# Tuning a minibinder against a Methanothrix CGGC domain protein

The target was a CGGC domain protein from an unclassified Methanothrix. Its binding site combined an aspartate-rich stretch with neighbouring loops and helix segments bearing cysteine, glycine and proline.

Target sequence: MEKVLIVGCDNCMIDDCAACYPCIKALNNKEGEFAVLPADAQLVGLVSCGGCPGTTTIVARLNQANKWISGTDANDLPTKIFIGNCIQGCPNKDSIVQKIQDASAATIVVTKGTHHKTPAGNDAKWWPKAGGDLKTAHVLFKK

Starting binder, a helical design of 69 residues: FDLEREARRILRREYGLDLDGPELRHHRRFFDRLFRRYRRYLRRHGPRDARDAAREAAEHIVHRYRRFN

Modelled complex:
């Protein structure tokens, strides 16, 4: 069974998608870069890059996930890591990927991209212009 | 050396972007956090790379603009 971990941009996770909904929706629908996954693939974690510049904590953050999963159910250890579309234009993209690859077991497949295939940006579908515009609301999750 | 001033200069000259303009001004929390993190980096590692840091910060902002516009 494929176990999926997603690495996202810290800034995007704080200010924009907040809940990583585009990545989660695409994973559940096997869209974008997730299209290669079998139907029973499971999400086991969402990890922030740790923030720019430097992303110095990415490996430590991944090791926190490693410890929790290993101590709970080692069958949930990731087999594939997807680097979010939120990172694909980041000046630190290559460094983030390299740090993850260097720290990970050789069997871990690292893929650049999540909810859409690069470079064909489909962000307008996933990222309405309200990105970065955090506001409170009176009633949440009402149709 | 003023990291934010240099980043704003790069954005205007090379990308035609204005952080106070209608396409970007609502991302203020992101800009403030970004510049704070880059200033801290320069304090810890010395100012040798200050122009490179300003360019990298500007590139993060360009990336954000391209995602949302």
């Amino acid at each position: 069974m494929e176990k999926v971990l997603i690495v996202g941009c810290d800034n995007c996770m704080i200010d924009d998608c907040a809940a990583c909904y585009p990545c989660i929706k695409a994973l559940n629908n096997k869209e974008g870069e997730f299209a290669v996954l079998p139907a029973d693939a499971q999400l086991v974690g969402l990890v922030s890059c740790g923030g720019c510049p430097g992303t110095t904590t990415i490996v430590a953050r991944l090791n926190q996930a490693n410890k929790w999963i290993s101590g709970t159910d080692a069958n949930d250890l990731p087999t594939k890591i997807f680097i979010g579309n939120c990172i694909q234009g980041c000046p630190n993209k290559d460094s983030i990927v390299q740090k993850i690859q260097d720290a990970s077991a050789a069997t871990i497949v690292v893929t650049k991209g999540t909810h859409h295939k690069t470079p064909a940006g489909n962000d307008a579908k996933w990222w309405p212009k309200a990105g970065g515009d955090l506001k409170t609301a009176h009633v949440l999750f009402k149709k | 050396f003023d990291l934010e001033r240099e980043a704003r200069r790069i954005l205007r000259r090379e990308y035609g972007l204005d952080l106070d303009g209608p396409e970007l001004r609502h991302h203020r929390r992101f800009f403030d956090r970004l510049f704070r993190r880059y200033r801290r980096y320069l304090r810890r590692h010395g100012p040798r790379d200050a122009r490179d840091a300003a360019r990298e910060a500007a590139e993060h902002i360009v990336h954000r603009y391209r995602r949302f516009n």

All structures and binding changes described here were computed, not measured. Each trial applied its swaps to the reference, meaning the best design up to that point.

## Trial 1: Y38->P, E59->R

Binder Y38, on helix 2, rested against target C52 and P53, while E59, on helix 3, touched target P91. Together the swaps were predicted to render the binder far less sticky. No reliable bound arrangement emerged. Proline probably disrupted the helix, though its effect was not isolated. The starting design remained the reference.

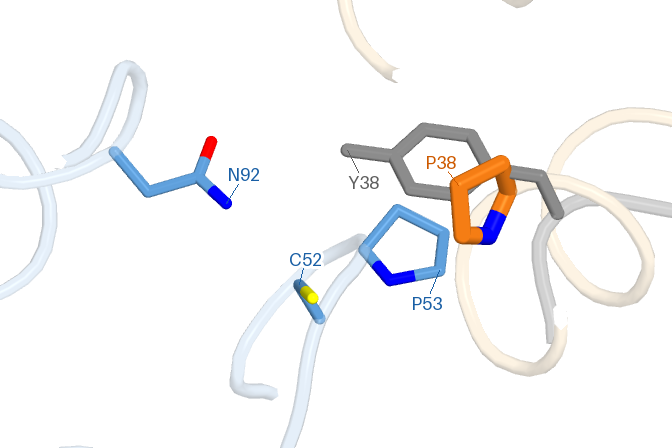
Y38->P overlaid on the earlier pose, with the old side chain gray, the new one orange and target C52, P53 and N92 blue. In every panel, a dashed line is a polar contact in that particular model; the description keeps to bonds found in a majority of the models.

## Trial 2: F30->K, R33->K, R67->K

On helix 2, F30 touched target N11, while R33 hydrogen-bonded to target N11, leaned on I14 and salt-bridged D15. R67, on helix 3, lay against target C86 and W127. I'd call this set a loser for predicted binding, and it was dropped. Each lysine paired with target D15 or D16, but K33 lost arginine's other contacts. Charge pairing apparently could not replace the original fit.

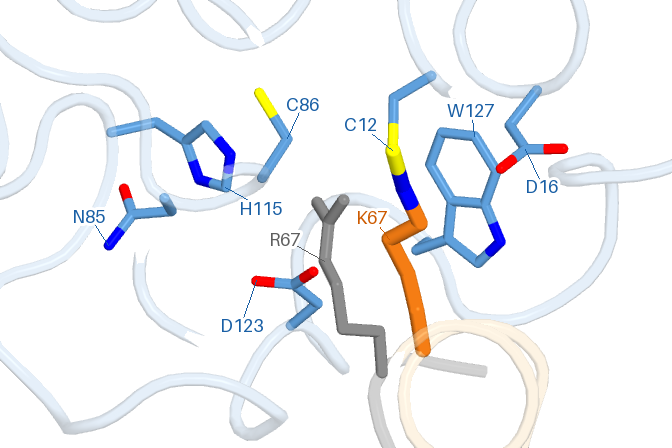
R67->K near target C12, D16, C86 and W127.

## Trial 3: A53->L, R67->L, F68->Y

All three sat on helix 3. A53 had no lasting target contact, R67 met target C86 and W127, and F68 met target D16, W127 and G131. The variant showed improved predicted binding and became the reference. L53 stayed off the interface, L67 kept arginine's partners and Y68 added target C12. Binder E56 also gained a hydrogen bond to target N92. Leucine plausibly suited the nonpolar cysteine and tryptophan surface, but no single swap could be credited.

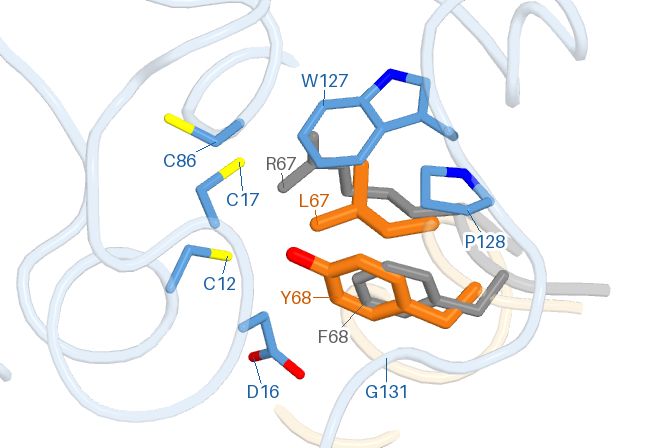
F68->Y and R67->L near target C12, D16, C86 and W127.

## Trial 4: H63->R, L67->R, Y68->F

H63, on helix 3, hydrogen-bonded to the target backbone at C86 and G89. L67 touched target C86 and W127, and Y68 touched target C12, D16, W127 and G131. In the model, these swaps made the binder much less sticky, so the reference stood. R63 lost the bond to target G89, F68 lost target C12, and binder H60 lost its bond to target N92. R67 gained a bond to the target's C86 backbone, but that seemingly could not offset the losses.

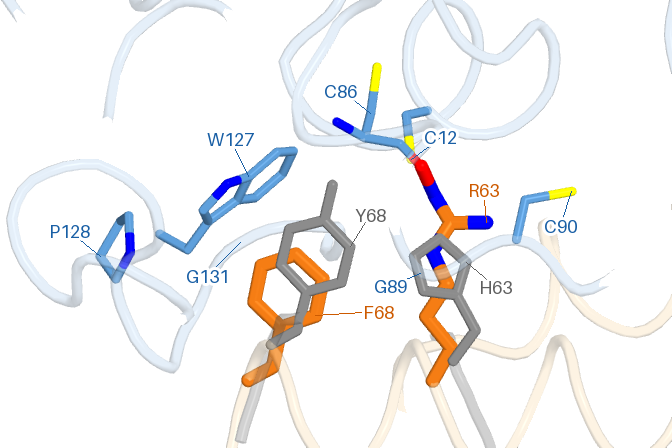
Y68->F and H63->R near target C12, C86, G89 and W127.

## Trial 5: R33->Y, E56->D, R64->K

R33 engaged target N11, I14 and D15. On helix 3, E56 contacted target P91 and N92, and R64 salt-bridged target D16. I'd rate this combination a heavy loser for predicted binding, and it was discarded. The binder could not be placed with confidence. Removing a positive charge beside the aspartates and shortening two other side chains may have weakened its anchoring.

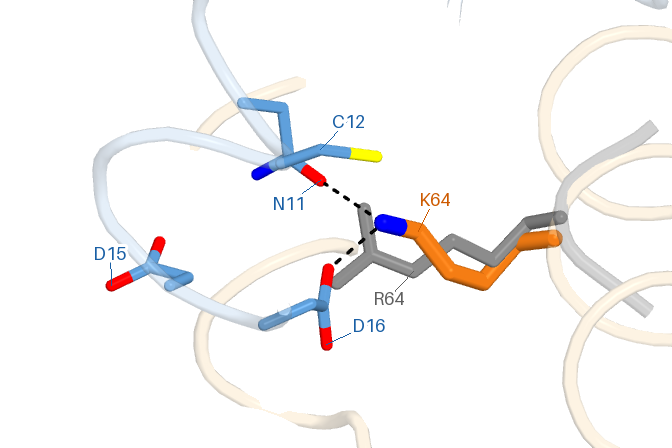
R64->K near target N11, C12, D15 and D16.

## Trial 6: R37->K, R64->Y, Y68->Q

R37, on helix 2, paired with target D10 and touched C52. R64 paired with target D16, and Y68 covered target C12, D16, W127 and G131. This variant showed sharply reduced predicted binding and was not kept. Without a trustworthy complex, the cause was uncertain, though lysine's shorter reach and the lost ring at binder position 68 were candidates.

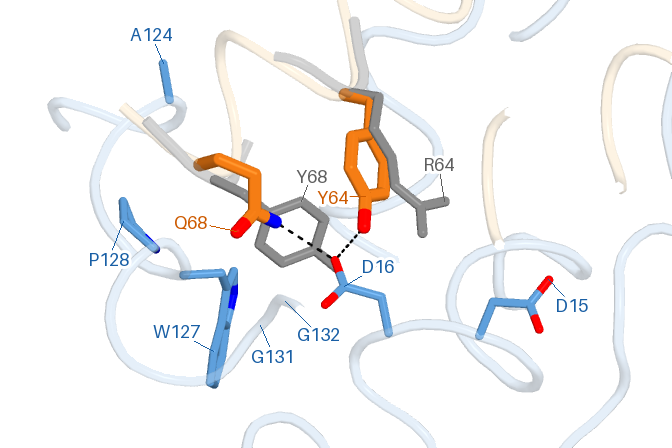
Y68->Q and R64->Y near target D15, D16 and W127.

## Trial 7: Y38->F, R64->Y

Y38 sat against target C52 and P53, and R64 formed its salt bridge with target D16. The pair rendered the binder stickier in the prediction and gave a new reference. F38 kept both partners. Y64 nestled against target N11, C12 and D16, hydrogen-bonding to both the side chain and backbone of D16. That broader fit probably outweighed the lost salt bridge and the contacts shed by binder R37 and E56. R64->Y had also been in trial 6, a reminder that a losing set need not condemn every member.

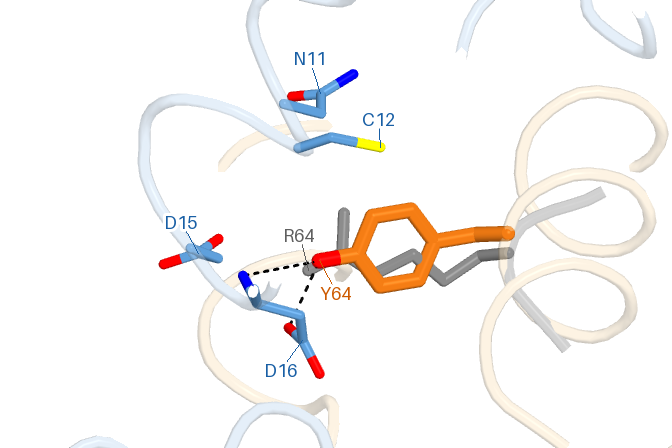
R64->Y near target N11, C12, D15 and D16.

## Trial 8: L34->Y, F38->L, H63->M

L34, on helix 2, grazed target N11 and C52, F38 covered target C52 and P53, and H63 bonded to the target backbone at C86 and G89. I'd call these swaps a big loser for modelled binding, and none was retained. No dependable pose was found. Methionine lacks histidine's hydrogen-bonding nitrogens, which may have mattered alongside the altered packing on helix 2.

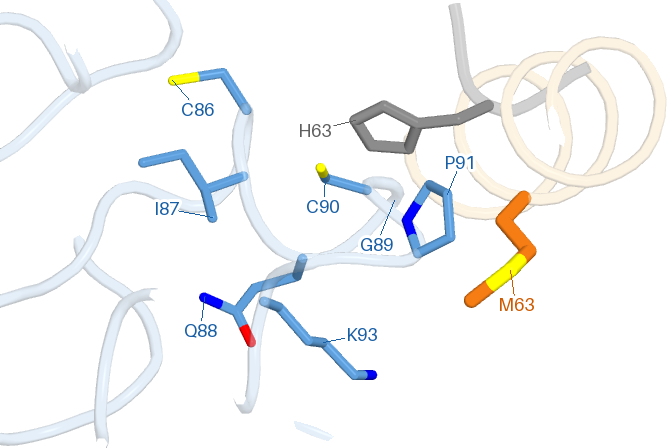
H63->M near target C86, G89, C90 and P91.

## Trial 9: L34->P, Y41->H, E59->I

L34 brushed target N11 and C52, Y41 on helix 2 leaned on target P53, and E59 touched target P91. The variant showed greatly reduced computed binding, leaving the reference unchanged. Its placement was unresolved. As in trial 1, a proline within helix 2 was the natural suspect.

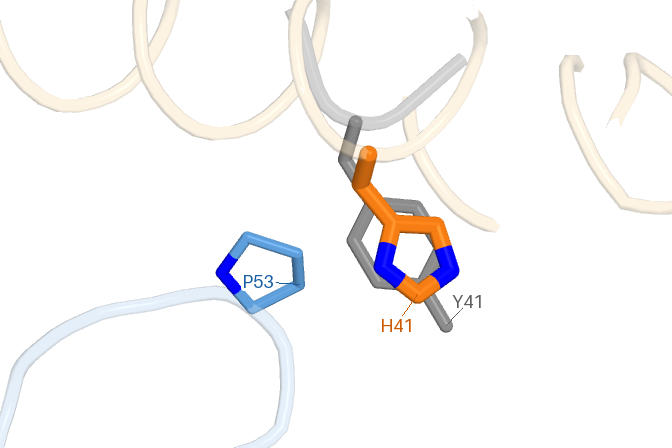
Y41->H near target P53.

## Trial 10: R29->K, L34->F, R37->K

Along helix 2, R29 skimmed target D15 and L134, L34 skimmed target N11 and C52, and R37 salt-bridged target D10. The swaps were predicted to leave the binder far less sticky and were rejected. No convincing complex formed. Phenylalanine may have crowded the interface, or lysine may have paired poorly with target D10. Neither was tested alone.

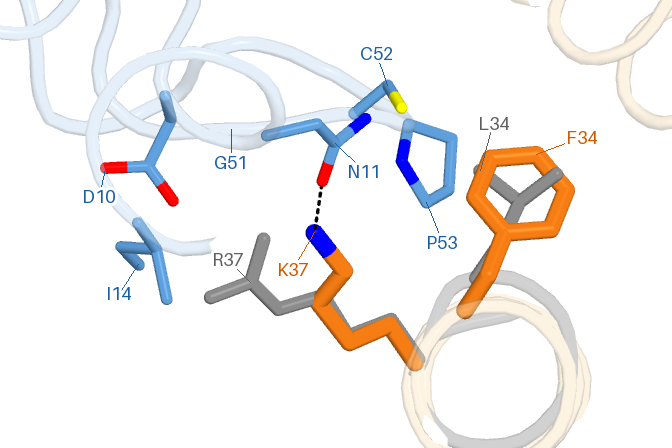
R37->K and L34->F near target D10, N11 and C52.

## Trial 11: G21->D, F30->Y, Y41->S

G21 lay in a loop with no steady target partner, F30 touched target N11, and Y41 touched target P53. I'd call this trio a winner for predicted binding, and it became the reference. D21 stayed off the interface, Y30 kept target N11, and S41 hardly reached target P53. Binder H60 gained packing against target N92, while binder E59 lost target P91. These contacts did not explain the gain.

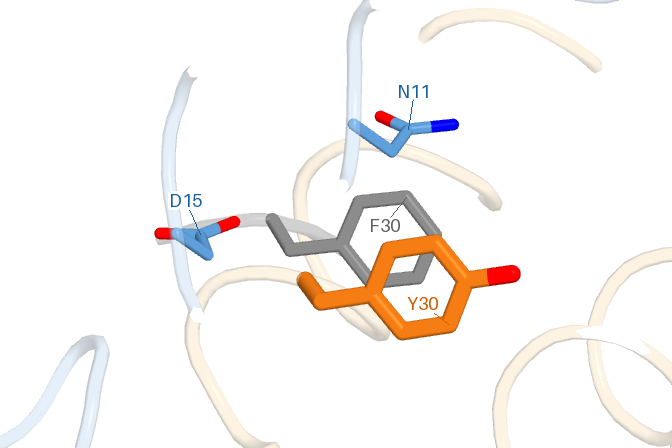
F30->Y near target N11 and D15.

## Trial 12: Y64->H, L67->F, Y68->F

Y64 engaged target N11, C12 and D16. L67 touched target C86 and made a backbone hydrogen bond with target N122, and Y68 met target C12, D16 and W127. The variant showed much weaker predicted binding and was set aside. H64 kept only target C12 and a bond to D16, F67 traded target N122 for N85, and F68 lost target W127. Binder H27 also lost its bond to target D16, so a thinner network around that aspartate likely contributed.

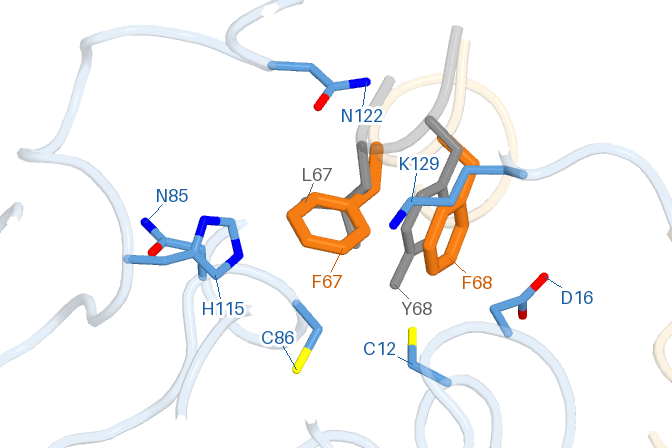
Y68->F and L67->F near target C12, D16, N85 and C86.

## Trial 13: R28->Q, R29->E, N69->E

R28, on helix 2, had no persistent target contact, R29 grazed target D15, and the terminal N69 grazed target N122. The swaps rendered the binder far less sticky in the model, so the reference held. No credible pose remained. All three made the binder more negative, suggesting repulsion from the target's aspartates even at the interface's edge.

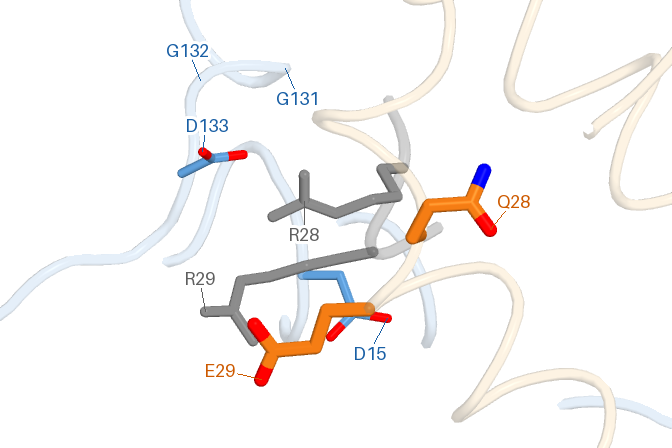
R29->E and R28->Q near target D15 and D133.

## Trial 14: R33->L, H63->I

R33 held target N11, I14 and D15, while H63 bonded to the target backbone at C86, G89 and C90. I'd judge this pair a major loser for predicted binding, and it was not carried forward. The binder could not be reliably positioned, probably because neither hydrophobic side chain could supply those polar bonds.

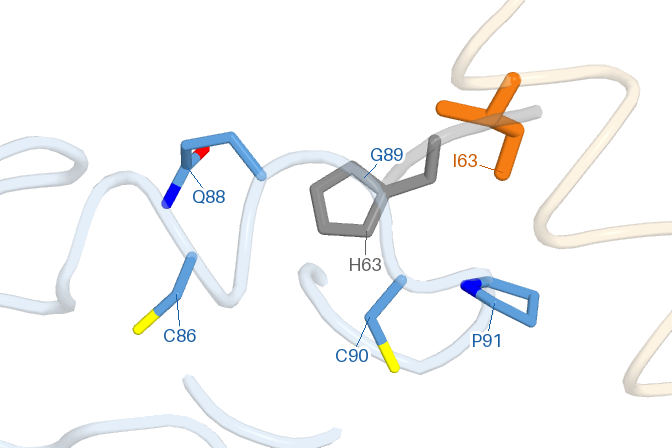
H63->I near target C86, G89 and C90.

## Trial 15: R29->Q, L67->F

R29 lightly touched target D15, and L67 contacted target C86 and N122. The variant showed reduced predicted binding and was dropped. Q29 remained peripheral, and F67 again gained target N85 while losing the bond with N122. That loss, or the missing positive charge, may have outweighed new contacts made by binder Y30, S41 and Y68.

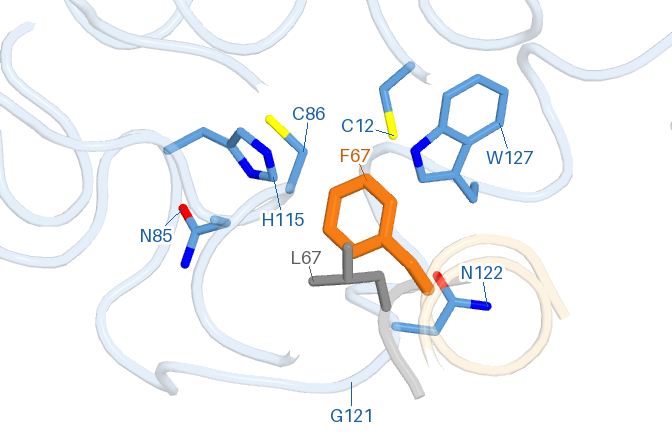
L67->F near target N85, C86 and N122.

## Trial 16: L11->A, Y68->H

Binder L11, on helix 1, made no steady target contact, while Y68 lay against target C12, D16 and W127. The swaps were predicted to make the binder much less sticky, and the reference stayed. H68 hydrogen-bonded to target D16 but lost W127, and binder H27 and Y64 each lost a bond to that aspartate. The smaller ring may have unsettled this cluster, or alanine may have loosened the binder's fold.

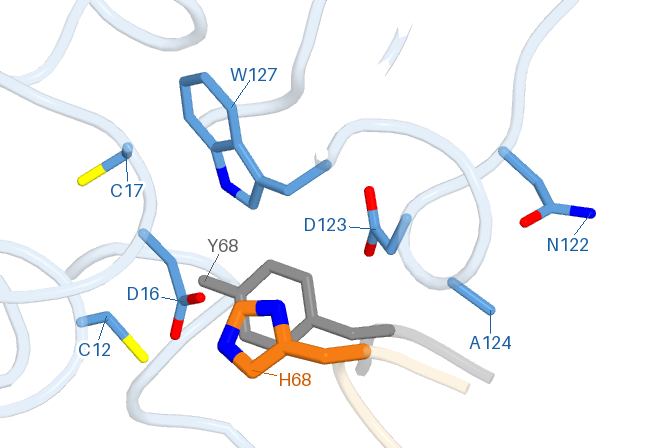
Y68->H near target C12, D16 and W127.

## What the target wants

The best design came from trial 11, with predicted binding far better than the start. It carried G21->D, F30->Y, Y38->F, Y41->S, A53->L, R64->Y, R67->L and F68->Y.

Final sequence: FDLEREARRILRREYGLDLDDPELRHHRRYFDRLFRRFRRSLRRHGPRDARDLAREAAEHIVHYYRLYN

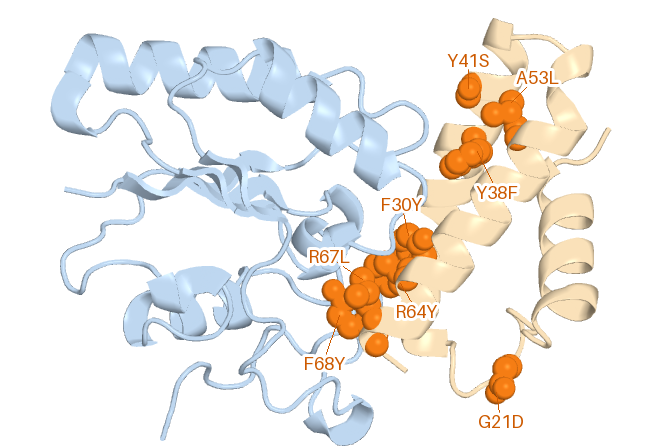
The final complex, with the target pale blue, the binder pale orange and side chains that differ from the start as orange spheres.

On helix 2, the predictions favored arginines at 33 and 37 for target D15 and D10, an aromatic ring at 30 against target N11, and phenylalanine at 38 over target C52 and P53. Binder H27 added a hydrogen bond to target D16.

On helix 3, they favored histidine at 63 for the target backbone at C86, G89 and C90, leucine at 67 against target C86, and tyrosines at 64 and 68 around target C12 and D16, with Y68 also reaching target W127. Binder H60, never swapped, packed against target C52, P91 and N92.

The predictions disfavored sets that put proline in helix 2, added negative charge near target D15, placed phenylalanine at binder position 67, or replaced binder R33, R37, H63, Y64 or Y68. Because swaps always came in groups, each single-position preference remained an inference.